User: The target is a putative snRNP Sm-like protein from Archaea.

Target sequence: MQKPLNVLNQAINNQVIVTLKGNREYRGVLDGYDPHMNLVLKNAEELINSEVVRKLTVAIVRGDNVIYISP

Starting nanobody, numbered sequentially along the chain: QVQLQESGGGLVQTGGSLRLSCKASGRTSSIIVEAWSRQAPGKQREFVASISRRIGLTYYSGSVKGRFTVSRDNAKETVYLQMNDLKPEDSAVYYCAAIDDYGDVLDPDDYDYWGRGTQVTVSS

Here is the predicted structure of the unmutated complex.
Amino acid sequence: MQKPLNVLNQAINNQVIVTLKGNREYRGVLDGYDPHMNLVLKNAEELINSEVVRKLTVAIVRGDNVIYISP
Amino acid sequence: QVQLQESGGGLVQTGGSLRLSCKASGRTSSIIVEAWSRQAPGKQREFVASISRRIGLTYYSGSVKGRFTVSRDNAKETVYLQMNDLKPEDSAVYYCAAIDDYGDVLDPDDYDYWGRGTQVTVSS
């Protein structure tokens, strides 16, 4: 069974989609993570209800808001 | 509430070095990013450097990359900015700031907590 952190490590430098509660998503290139699932994404888009509402150069996302991550 | 207190500012000659400190207190376990920004008279506040607490990633503005280093002492709840090869254009009030939820690390408007600032003056 592959450990969750190994999956994240394999996604480093790849585009990911991070889904949060409230129909909030971030899409960007995964630059870093920690065991608490805090994430850093580069060149990210913030989406609310599936619509891009802003762009972030270096997005930080607190892990306890994350529902799932799609590489 | 999180309180941030900067120290270590002062007058230094061109080419010199200075180390700034930022002590965090209060509900500091909520912080995920700490950063330095600066503001010179008549200019907008600009991002300088950041460090992601547990992730450990650092980011620098192009104007300071290679000369400034951000680091953190977890035991002391203190973030440092080592400034080397200082130039007159580095003169500004330097502010410590923190994010506790999410945002753009490079955008000062996304920071939740701010210190009062410490003056750095670089003489010719």

All structures and binding effects here are predicted from computer models, not measured.

Does Y102N with G103S give stronger binding than the starting design?

Reply: No, predicted binding weakens greatly, and the mutant has no reliable pose. In CDR3, Y102 rests against the target's R24 and hydrogen-bonds to it, while G103 makes a backbone hydrogen bond with the target's I60. Asparagine offers less packing surface, and serine may crowd the paired backbones, but either could be responsible.

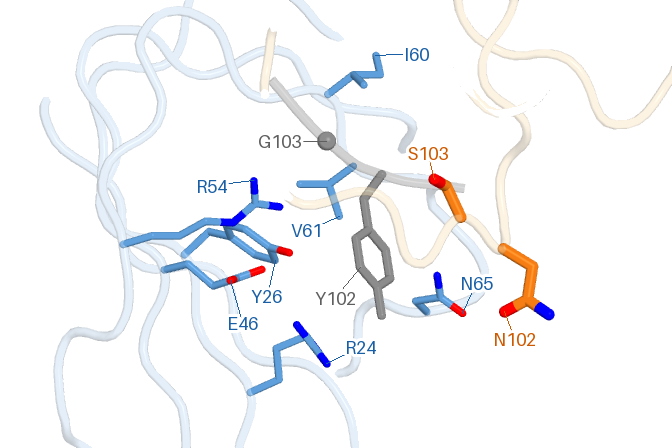
Y102N and G103S laid onto the earlier pose near the target's R24 and I60, with old side chains gray, new ones orange and target residues blue. Dashes in these pictures mark polar contacts in a single prediction; some don't hold up in repeat predictions, and the text doesn't count them.

User: Is I31N with D100W harmful or helpful to the complex?

Reply: Very harmful, according to the prediction, which finds no convincing pose. I31 in CDR1 only grazes the target's R62, while D100 in CDR3 hydrogen-bonds to it through the backbone. A bulky tryptophan might displace that backbone, though I31N could also contribute.

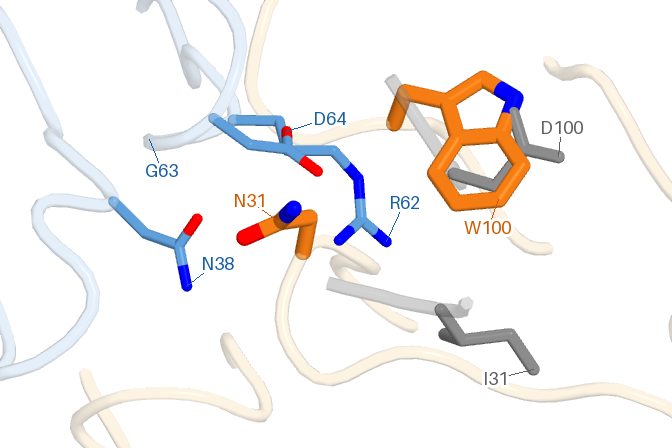
D100W and I31N laid onto the earlier pose, near the target's N38, R62 and D64.

User: How do I99L and D104I together alter recognition of the target?

Reply: Predicted recognition worsens sharply, with no dependable placement. Both sit in CDR3: I99 lies against the target's I60, and D104 touches its L56 and T57 while hydrogen-bonding to the backbone of T57 and V58. Isoleucine's side chain cannot make those bonds, and leucine branches differently at 99, but their effects are not separated.

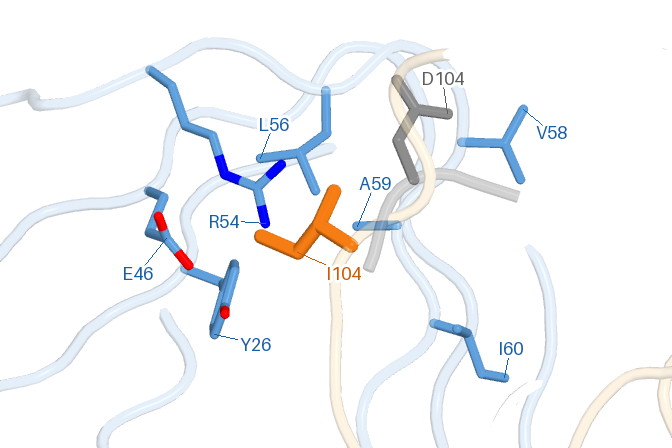
D104I laid onto the earlier pose, near the target's L56, V58 and A59.

User: Identify the impact of I99A on binding strength.

Reply: Computed binding strength falls steeply, and the pose becomes uncertain. Alanine is probably too short to cover the target's I60 as isoleucine does, suggesting that this hydrophobic contact helps seat CDR3. The starting design remains the best so far.

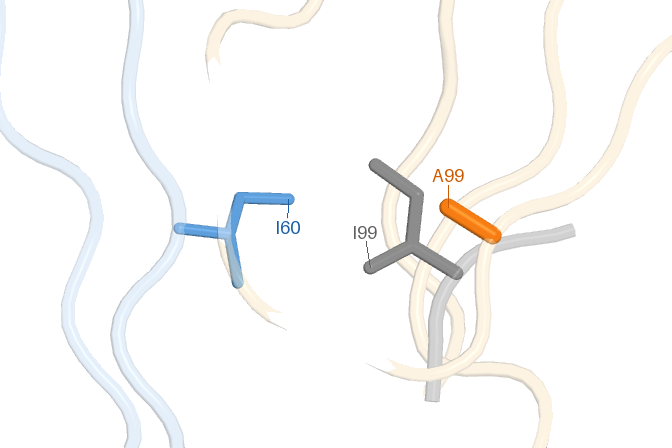
I99A beside the target's I60.

User: Is I32L bad news for binding?

Reply: No, predicted binding rises. In CDR1, I32 touches the target's I60 and R62; leucine keeps those contacts and also reaches N38 on a neighbouring strand. It branches farther from the backbone, which seems to fit this surface better with the same hydrophobic character. I32L is carried forward in the best design so far.

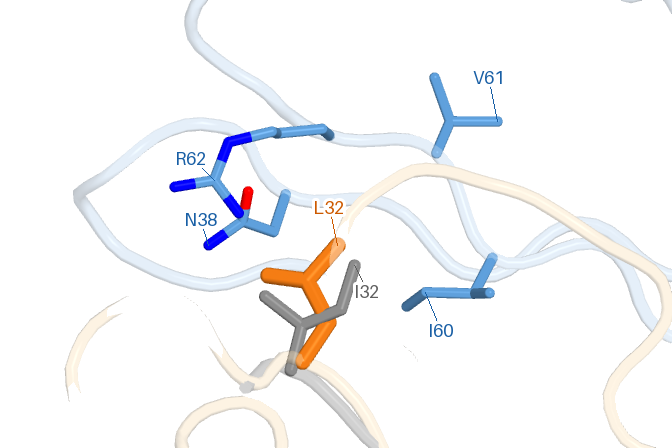
I32L among the target's N38, I60 and R62.

User: What would you expect Y102I with V105I to do to binding, if anything?

Reply: Probably weaken it greatly, as no trustworthy pose emerges. Y102I removes the group that hydrogen-bonds to the target's R24. V105, also in CDR3, pairs its backbone with the target's V58 and nestles against V58 and I60. Isoleucine might overfill that space, but this mutant cannot assign the blame.

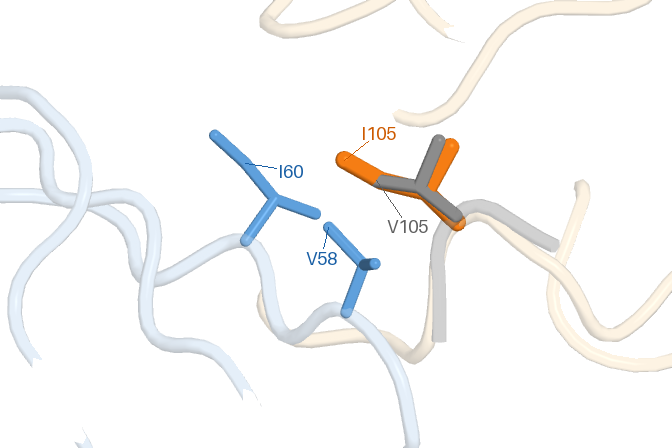
V105I laid onto the earlier pose, beside the target's V58 and I60.

User: Does I55L with V105I bind more strongly than the best design so far?

Reply: No, modelled binding is far weaker, without a settled pose. I55 in CDR2 fits against the target's G32, Y33, D34, N38, L39 and V40. Both mutations preserve hydrophobicity, so shape is the likely problem, whether there or where V105 meets the target's V58 and I60.

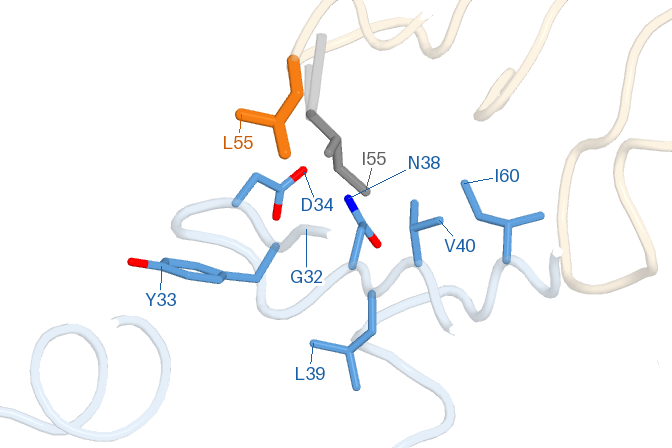
I55L with the target's G32 to D34 and N38 to V40.

User: Is I55L alone harmful or helpful?

Reply: Very harmful in the prediction, again leaving the pose unresolved. Leucine is the same size as isoleucine, so the target's strand surface around Y33 and L39 appears to favor branching close to the backbone. This mutation alone could account for the previous result, which therefore says little about V105I.

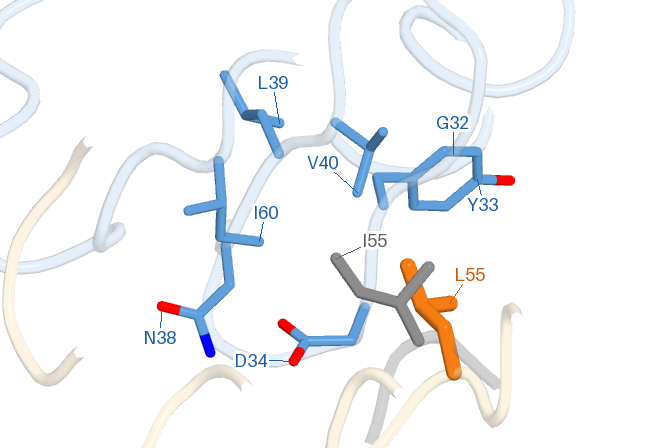
I55L near the target's Y33, N38 and V40.

User: How does I55L with Y102I change recognition?

Reply: Predicted recognition worsens, though less severely, and a pose is retained. L55 still touches the target's G32, Y33 and D34 but loses N38, L39 and V40, supporting the idea of a poorer fit. I102 gives up the target's R24 and lies against Y26 instead. Since I55L alone fares much worse, Y102I seems to compensate in part.

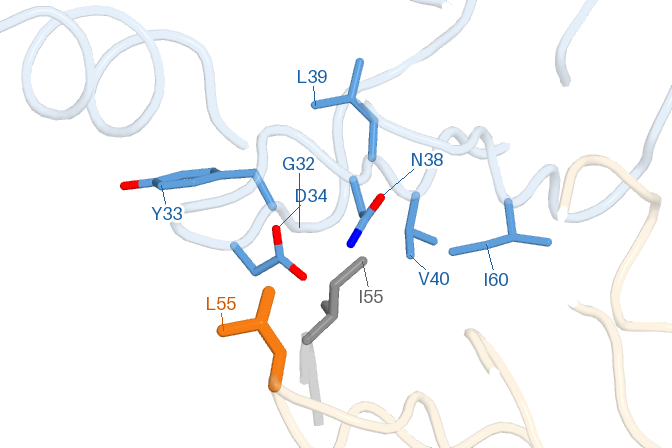
I55L alongside the target's G32, Y33, D34 and V40.

User: What is the impact of I55Y with V105S on binding strength?

Reply: Expected binding strength drops heavily, and the model cannot place the mutant with confidence. Tyrosine may be too large for I55's site between the target's Y33 and V40, while serine removes V105's hydrophobic cover over the target's V58 and I60. Either could explain the loss.

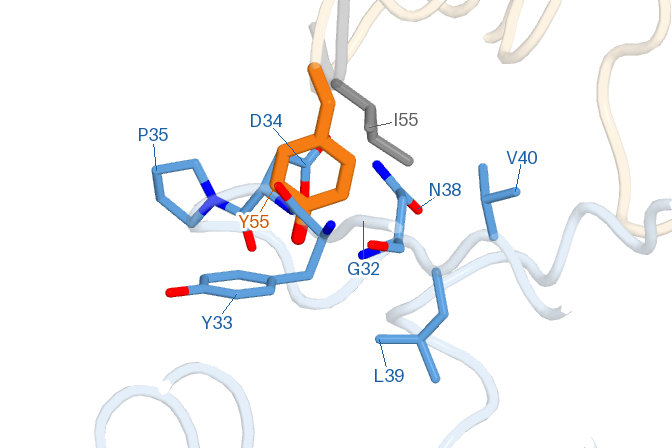
I55Y laid onto the earlier pose, near the target's Y33, D34 and N38.

User: Are the binder mutations R54N and D104I bad news together?

Reply: Yes, predicted binding suffers badly, with no reliable pose. In the best design so far, the binder's R54 in CDR2 touches the target's D34 and H36 and forms a salt bridge with D34, which neutral asparagine cannot do. D104I again removes the side chain suited to bonding with the target's T57 and V58 backbone. Both mutants containing D104I fare poorly, but neither isolates it.

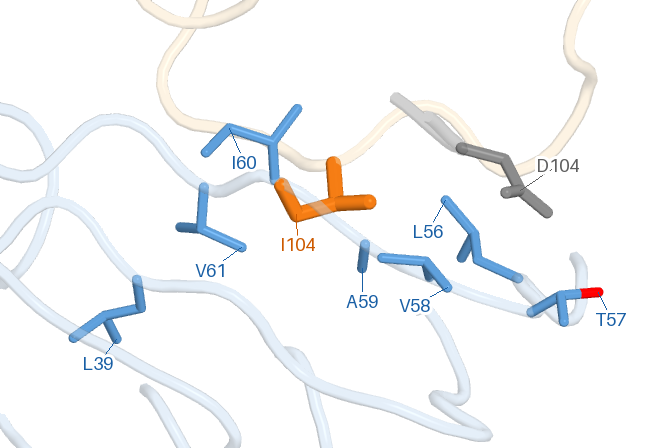
D104I laid onto the earlier pose, near the target's L56, T57 and V58.

User: What would you expect from G103Q?

Reply: Probably much weaker binding, and the pose is doubtful. G103 pairs with the backbone of the target's I60, between D101 pairing with R62 and V105 with V58, as if CDR3 extends the target's sheet. Glycine's small size or flexibility may be needed there, which would also fit the earlier mutant containing G103S.

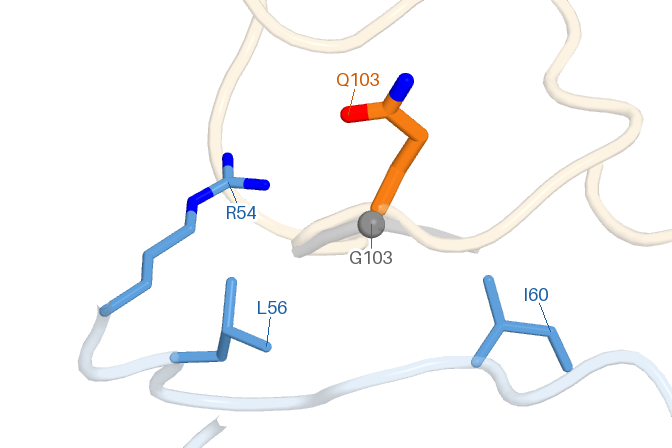
G103Q near the target's R54, L56 and I60.

User: Does S52A with Y102I bind more strongly than the best design so far?

Reply: Yes, stronger binding is predicted. Position 52 in CDR2 only brushes the target's V40, as either serine or alanine. I102 again trades the contact and hydrogen bond with the target's R24 for packing against Y26, whose aromatic ring suits a hydrophobic partner. That is the visible change, but neither mutation is tested alone, so the credit belongs to the pair. Both join I32L in the best design so far.

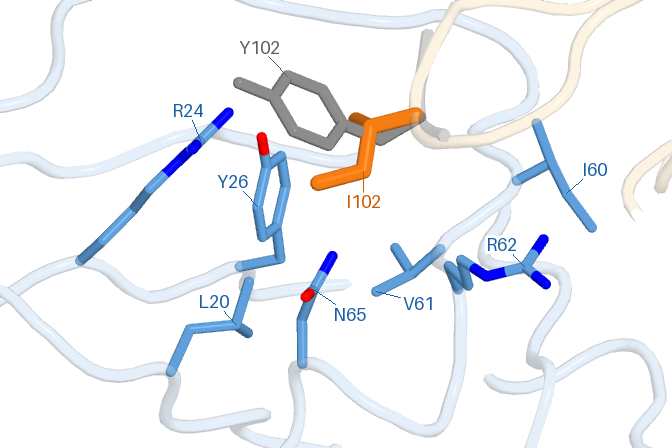
Y102I near the target's L20, R24 and Y26.

User: Is Y59R harmful or helpful to the complex?

Reply: Harmful, by the prediction. Y59 in CDR2 hydrogen-bonds to the target's D31 and lies across V40 and V58. Arginine keeps only the V58 contact and forms no salt bridge with D31, despite the opposite charge. Tyrosine's rigid ring probably does better by covering the valines while holding its hydroxyl toward the aspartate.

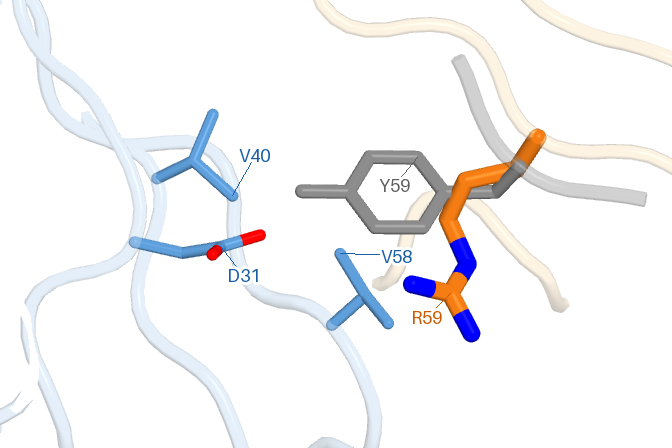
Y59R with the target's D31, V40 and V58.

User: How does I102N alter recognition?

Reply: Modelled recognition deteriorates greatly. I102 rests on the target's Y26, whereas asparagine finds no lasting contact. The neighbouring D101 also loses its backbone pairing with the target's R62 and its hydrogen bond to N65. A larger, more hydrophobic side chain at 102, whether isoleucine or tyrosine, appears to hold this stretch of CDR3 in place.

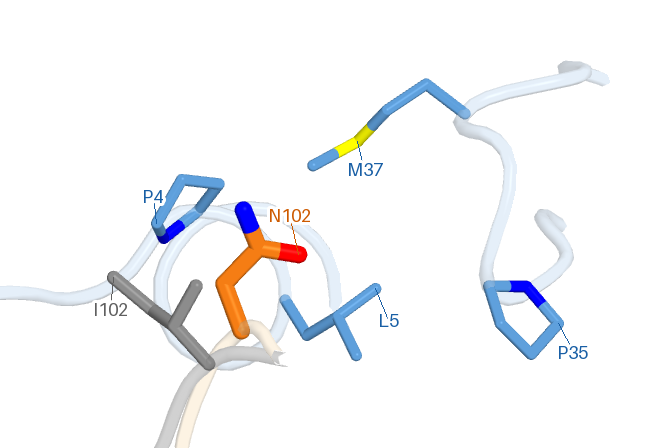
I102N with the old binder laid onto the new pose, near the target's P4, L5, P35 and M37.

User: Identify the impact of P108G on binding strength.

Reply: Predicted binding strength decreases greatly, and no clear pose remains. P108 in CDR3 has no consistent contact with the target, so the contacts do not explain this. Swapping rigid proline for flexible glycine may loosen the loop's binding shape.

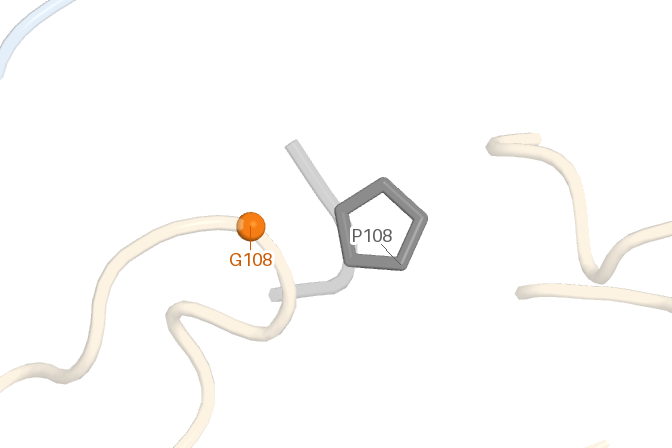
P108G laid onto the earlier pose, with no target residue close enough to draw.

User: Which design is best overall, and what does this target want from a binder?

Reply: The best design carries I32L, S52A and Y102I. Its predicted binding is far better than the starting design's, and its modelled interface is confident.

Final sequence: QVQLQESGGGLVQTGGSLRLSCKASGRTSSILVEAWSRQAPGKQREFVASIARRIGLTYYSGSVKGRFTVSRDNAKETVYLQMNDLKPEDSAVYYCAAIDDIGDVLDPDDYDYWGRGTQVTVSS

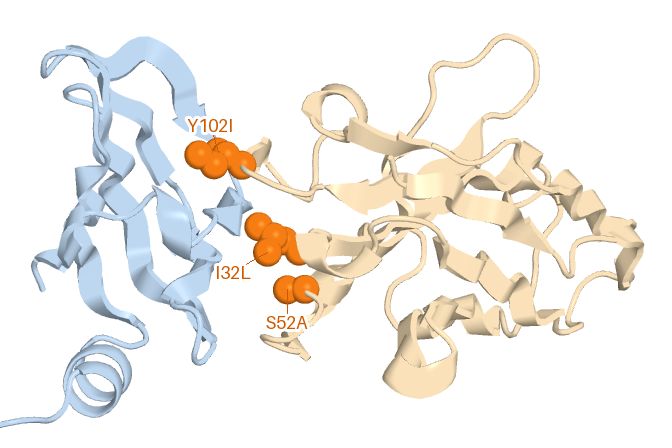
The final complex, with the target pale blue, the binder pale orange and the side chains that differ from the start as orange spheres.

The predictions favor a CDR3 that runs along the target's V58 to R62, pairing backbones through D101, G103 and V105. They favor glycine at 103, isoleucine at 99 against the target's I60, and a sizeable hydrophobic residue at 102, where isoleucine meets the target's Y26. Around this core, they favor leucine at 32 reaching the target's N38, isoleucine at 55 against the strands bearing Y33 and V40, and tyrosine at 59 combining packing with a hydrogen bond to the target's D31.

The binder's R54, D100, D104 and V105 are sensible to keep, though they are only changed in pairs. The predictions argue against shrinking 99, putting asparagine at 102, adding bulk at 103, using leucine at 55 or arginine at 59, and replacing P108 with glycine.